Interviewer: The site's most distinctive residue is a tyrosine in a loop near the end of the target, an EndoU domain-containing protein from Bacillus. It lies against a helical minibinder of 87 residues.

The target sequence is: MECTPIVRHIINNWGAFFPKDWNRVQVVDSIKEAYTNRVQIAPNKYVGQTSSGFKVEMIIENGEITTAYPKYTRR

The starting binder is: SIIEDLEKLLEAAKGNPNAADIVEDHIEAAKENEDDPEEQKMIAMSALLALVTLLKDEALMKAFEKVADGGDMKELFKEVYEKLKNS

What kind of evidence do we have?

Designer: Structures and binding effects are all computed, with nothing measured. That tyrosine is the target's Tyr72. The binder's second and third helices cover it, the strand bearing target Thr67 and Tyr69, and the helical stretch from target Ile6 to Phe17. Each candidate carries binder mutations and is compared with the parent, the best design so far.

Interviewer: What does p.Asp25Asn/p.Ser46Met do?

Designer: It gives a better predicted binder, which becomes the parent. In helix 2, Asp25 pairs with target Lys45 but sits near the like-charged Glu57. With the pose shifted, neutral Asn25 hydrogen-bonds to the target backbone at Pro70 and Tyr72. In helix 3, Ser46 touches target Phe17 and Tyr72, while the longer, nonpolar Met46 reaches Trp14, Phe17 and Pro70. Either mutation could be responsible.

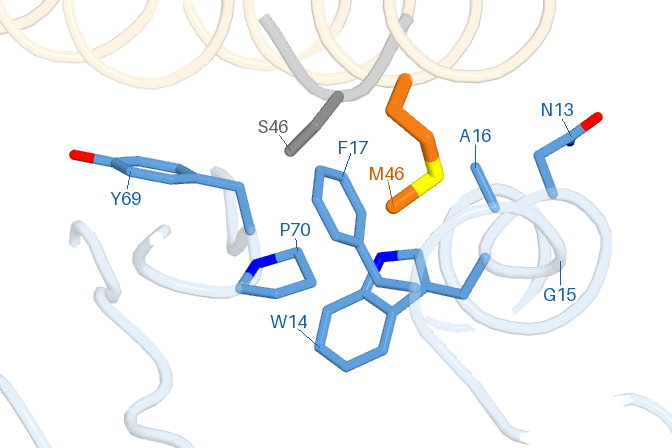
p.Ser46Met near target Trp14, Phe17 and Pro70, with the old side chain gray, the new one orange and target residues blue. Each close-up shows one of several predicted models, with close polar atoms joined by dashes; the text follows the consensus of the predictions, so the two can differ.

Interviewer: And p.Phe64Tyr, in helix 4?

Designer: The modelled interface is about as good as before, so the parent stays. Both rings rest on target Asn13, and the hydroxyl adds a hydrogen bond to it, perhaps only replacing one with water.

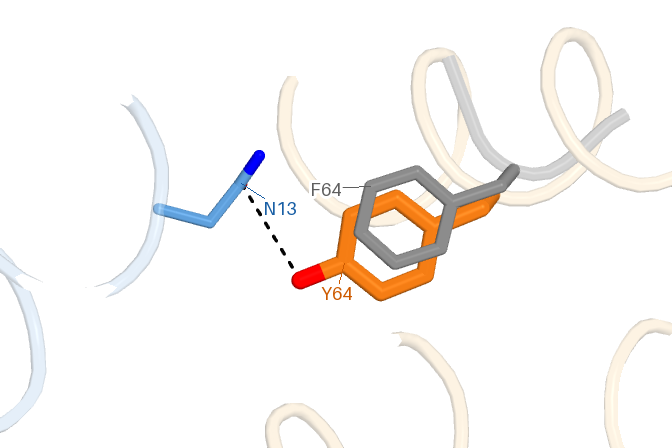
p.Phe64Tyr beside target Asn13.

Interviewer: How about p.Asn25Gln/p.Glu28Arg/p.Met46Gln/p.Phe64Tyr?

Designer: This is a poorer predicted binder, and it is dropped. Its placement is uncertain, so I can only reason from the parent. Gln25 may be too long for the backbone hydrogen bonds, Gln46 puts an amide among the target's nonpolar rings, and Arg28 reverses a charge beside target Tyr72.

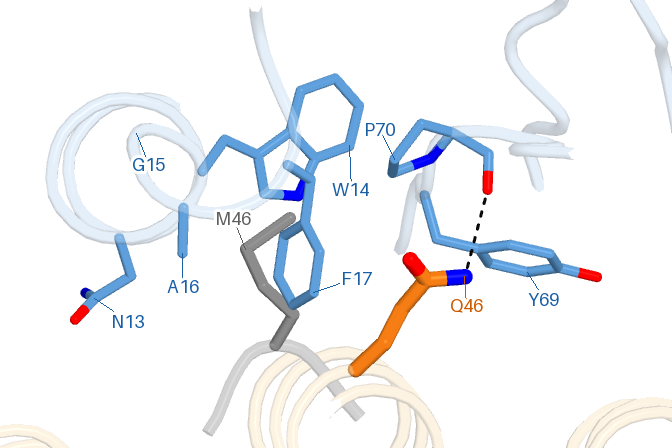
p.Met46Gln near target Trp14, Phe17 and Pro70.

Interviewer: What happens with p.Asn18Asp/p.Asn25Trp/p.Glu28Tyr/p.Thr53His?

Designer: The modelled interface deteriorates sharply, and the parent stands. No reliable pose emerges. Large rings at 25 and 28 may crowd the target's Tyr72 loop, His53 removes the hydroxyl that bonds to target Thr67, and Asp18 brings a charge to target Ile59. Their effects can't be separated.

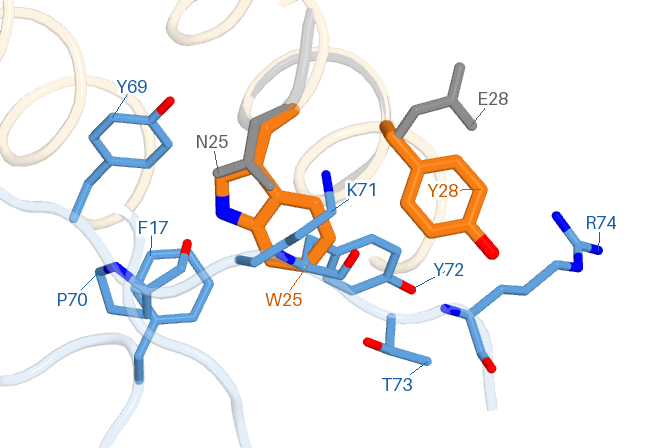
p.Asn25Trp/p.Glu28Tyr laid onto the parent's pose, near target Tyr69, Lys71 and Tyr72.

Interviewer: And p.Asp21Ala, in helix 2?

Designer: It makes a poorer predicted binder and isn't kept. Asp21 forms a salt bridge with target Lys45, which alanine only grazes. The binder's Asn25 and Thr53 also lose hydrogen bonds to target Tyr72 and Thr67, suggesting that the charge pair helps seat the whole binder.

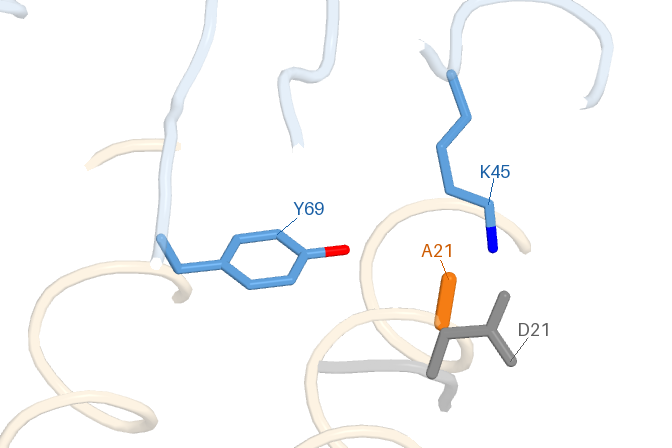
p.Asp21Ala beside target Lys45 and Tyr69.

Interviewer: Where does p.Glu32Lys/p.Leu49Arg/p.Met61Tyr/p.Phe64Val lead?

Designer: To a much poorer predicted binder, also discarded. It can't be placed with confidence. In the parent, Glu32 pairs with target Arg74, which lysine would repel. Leu49, Met61 and Phe64 lie along target His9 and Asn13, where added bulk at 49 and 61 may not fit.

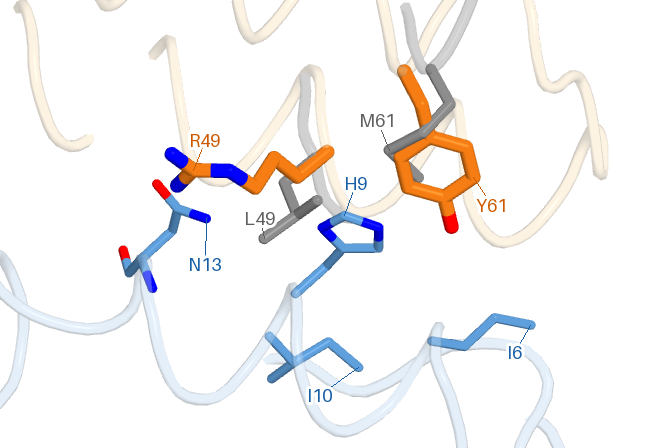
p.Leu49Arg/p.Met61Tyr laid onto the parent's pose, near target His9 and Asn13.

Interviewer: What about p.Met42Lys, in helix 3?

Designer: The modelled interface improves, making this the parent. Met42 only brushes target Ala16, whereas Lys42 lies against Phe17. Lysine's carbon chain can cover a ring while its charge stays in water, which may suit this spot. The gain comes despite binder Glu32 losing its salt bridge to target Arg74.

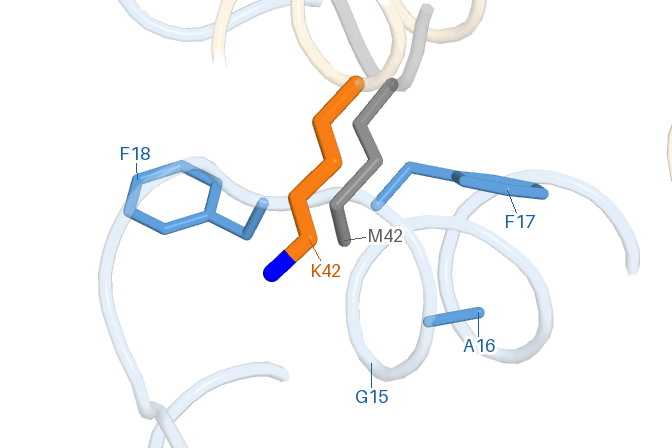
p.Met42Lys near target Ala16 and Phe17.

Interviewer: Then p.Leu49Gly/p.Val52Ala/p.Lys56Arg?

Designer: A better predicted binder results, and all three mutations carry forward. Leu49 rests on target Asn13, while Gly49 makes a backbone hydrogen bond to His9. Binder Met46 and Thr53 gain contacts with that same target helix, so trimming helix 3 may allow a closer approach. Position 52 has no lasting contact either way, and Arg56 keeps lysine's salt bridge to target Glu61. No mutation is isolated here.

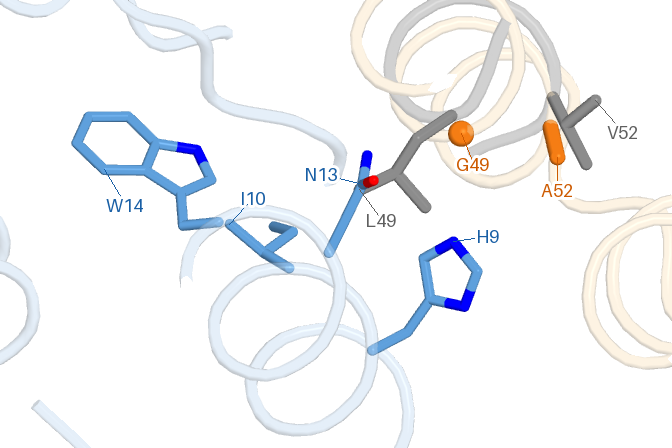
p.Leu49Gly/p.Val52Ala facing target His9, Ile10 and Asn13.

Interviewer: How does p.Asp21Met/p.Glu32Ser/p.Lys42Phe fare?

Designer: It is a far poorer predicted binder, so the parent remains. There is no trustworthy pose to inspect. Met21 cannot form the salt bridge to target Lys45, echoing the alanine result, though a rigid Phe42 beside target Phe17 or the shorter Ser32 could contribute.

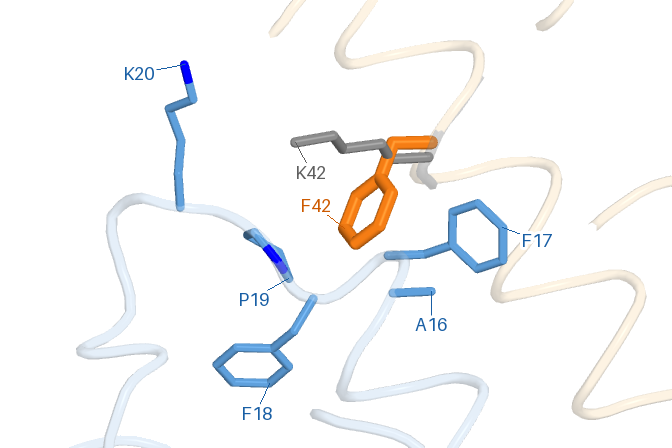
p.Lys42Phe laid onto the parent's pose, near target Phe17, Pro19 and Lys20.

Interviewer: And p.Ala50Lys, in helix 3?

Designer: The modelled interface deteriorates severely, and the mutation is set aside. Ala50 nestles against target Tyr69, close enough for a backbone hydrogen bond with Thr67. The lysine version finds no dependable position, probably because a long, charged side chain has no room there.

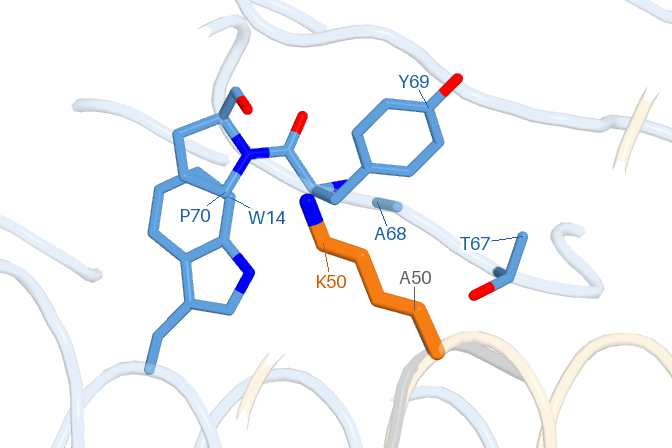
p.Ala50Lys laid onto the parent's pose, near target Thr67 and Tyr69.

Interviewer: What does p.Asn18His do, in helix 2?

Designer: On this parent it gives a much poorer predicted binder and isn't adopted. His18 keeps asparagine's contact with target Ile59 and adds a hydrogen bond to Glu61. But the pose shifts, and binder Asn25 loses its hold on the target backbone at Pro70 and Tyr72, which may outweigh the new bond.

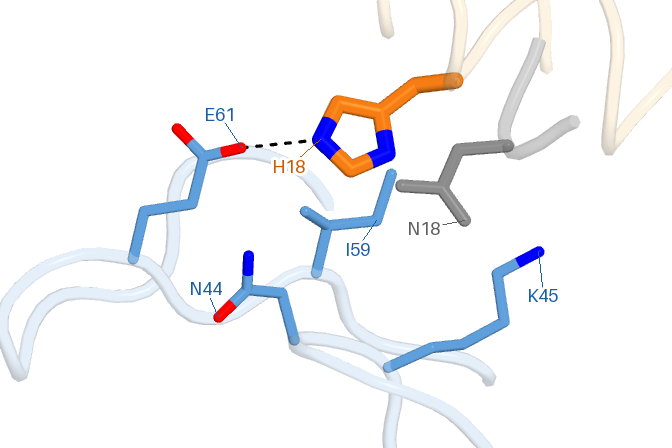
p.Asn18His near target Ile59 and Glu61.

Interviewer: And p.Glu32Asn, further along that helix?

Designer: The modelled interface deteriorates greatly, leaving the parent in place. Glu32 hardly reaches target Arg75, and Asn32 leans on Arg74. The binder moves, with Lys42 and Met45 leaving target Phe17. The local contacts don't explain so large an effect.

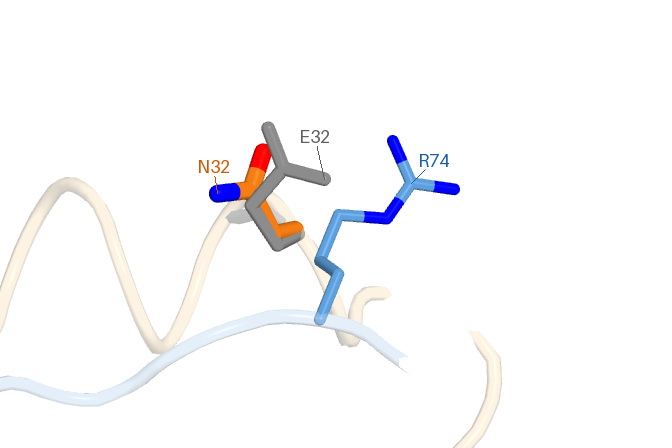
p.Glu32Asn beside target Arg74, with the parent laid onto the new pose.

Interviewer: What comes of p.Ala29Met/p.Leu54Gln?

Designer: A far poorer predicted binder, which goes no further. Ala29 touches target Tyr72, and Met29 extends to Lys71 as well. Gln54 trades leucine's nonpolar contact with target Ile59 for a hydrogen bond to Thr66. The pose shifts and binder Asn25 again loses its bonds to the target backbone. Either mutation might displace it.

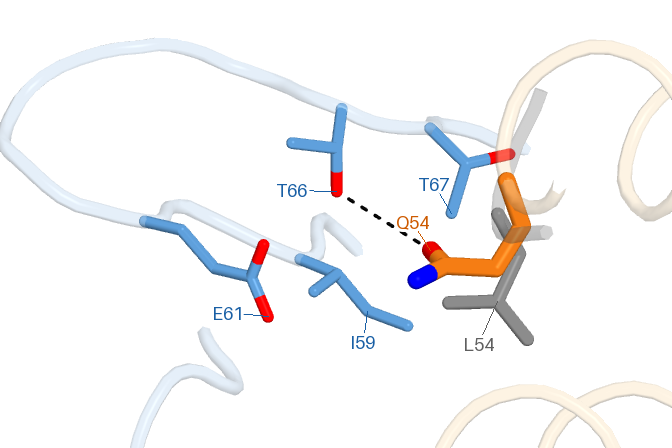
p.Leu54Gln near target Ile59, Thr66 and Thr67.

Interviewer: How about p.Asn18His/p.Glu32Asn/p.Phe64His?

Designer: The modelled interface holds roughly level, so the parent stays. His18 now hydrogen-bonds to the target backbone at Pro43, and Asn32 at Thr73. His64 leaves target His9 and Asn13 to lie on Ala16 and Phe17. The first two mutations each do badly alone, so their effects evidently depend on context.

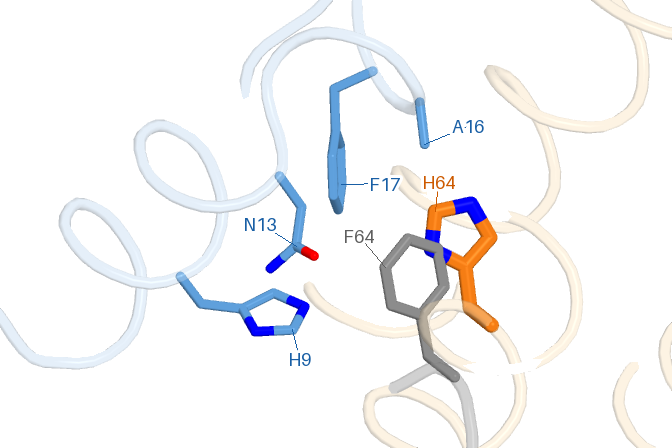
p.Phe64His near target His9, Asn13, Ala16 and Phe17.

Interviewer: And p.Asn18His/p.Ala29Gly/p.Phe64His/p.Glu79Leu?

Designer: This is a better predicted binder and takes over as parent. His18 again bonds to the target backbone at Pro43, and His64 adds a bond to that of Ala16, which phenylalanine's ring cannot make. Gly29 withdraws from target Tyr72, possibly giving it room, while binder Ile43 gains contact with it and Lys42 moves to target Lys20. Position 79, in helix 5, makes no consistent contact before or after. The credit belongs to the combination.

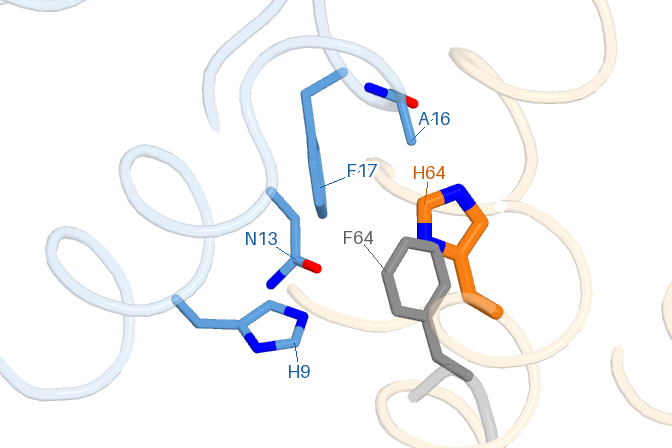
p.Phe64His beside target Ala16 and Phe17, with His9 and Asn13 also drawn.

Interviewer: What does p.Glu32Asn do on this parent?

Designer: The modelled interface is essentially no better or worse, and the parent is retained. Glu32 skims target Tyr72, while Asn32 hydrogen-bonds to the backbone of Thr73 and Arg75. Extra bonds bring no clear benefit, but the earlier penalty is gone.

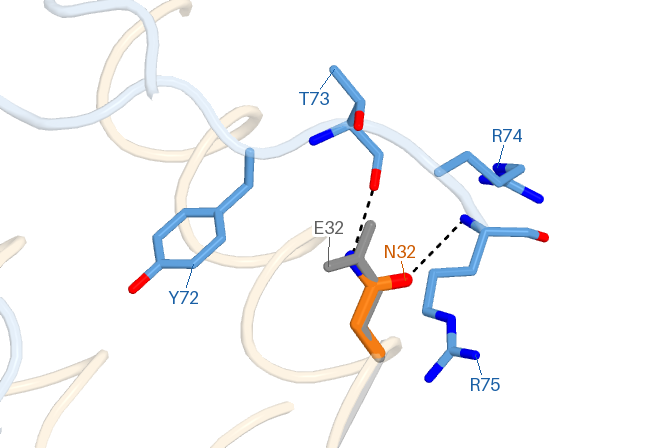
p.Glu32Asn near target Tyr72, Thr73, Arg74 and Arg75.

Interviewer: Which design is best overall?

Designer: The current parent, a far better predicted binder than the start, with a confidently modelled interface. It carries p.Asn18His/p.Asp25Asn/p.Ala29Gly/p.Met42Lys/p.Ser46Met/p.Leu49Gly/p.Val52Ala/p.Lys56Arg/p.Phe64His/p.Glu79Leu.

Its sequence is: SIIEDLEKLLEAAKGNPHAADIVENHIEGAKENEDDPEEQKKIAMMALGALATLLRDEALMKAHEKVADGGDMKELFKLVYEKLKNS

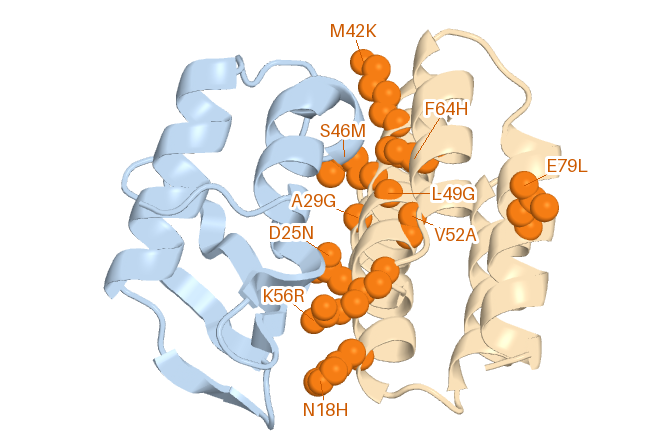
The whole final complex, with the target pale blue, the binder pale orange and side chains that differ from the start as orange spheres.

Interviewer: So what does this target want from a binder?

Designer: The predictions favor a compact amide at binder position 25 to bond with the backbone around target Tyr72, an acid at 21 for target Lys45, and a flexible nonpolar chain at 46 for target Phe17 and Pro70. Ala50 should stay small against target Tyr69, and lysine is preferred to methionine at 42.

With evidence only from combinations, they also favor Thr53 and Leu54 on target Thr67, a positive charge at 56 for target Glu61, glycines at 29 and 49, and histidines at 18 and 64 reaching target backbone. They argue against removing the charge at 21, crowding position 50, or accepting a new hydrogen bond that pulls Asn25 off the target's loop.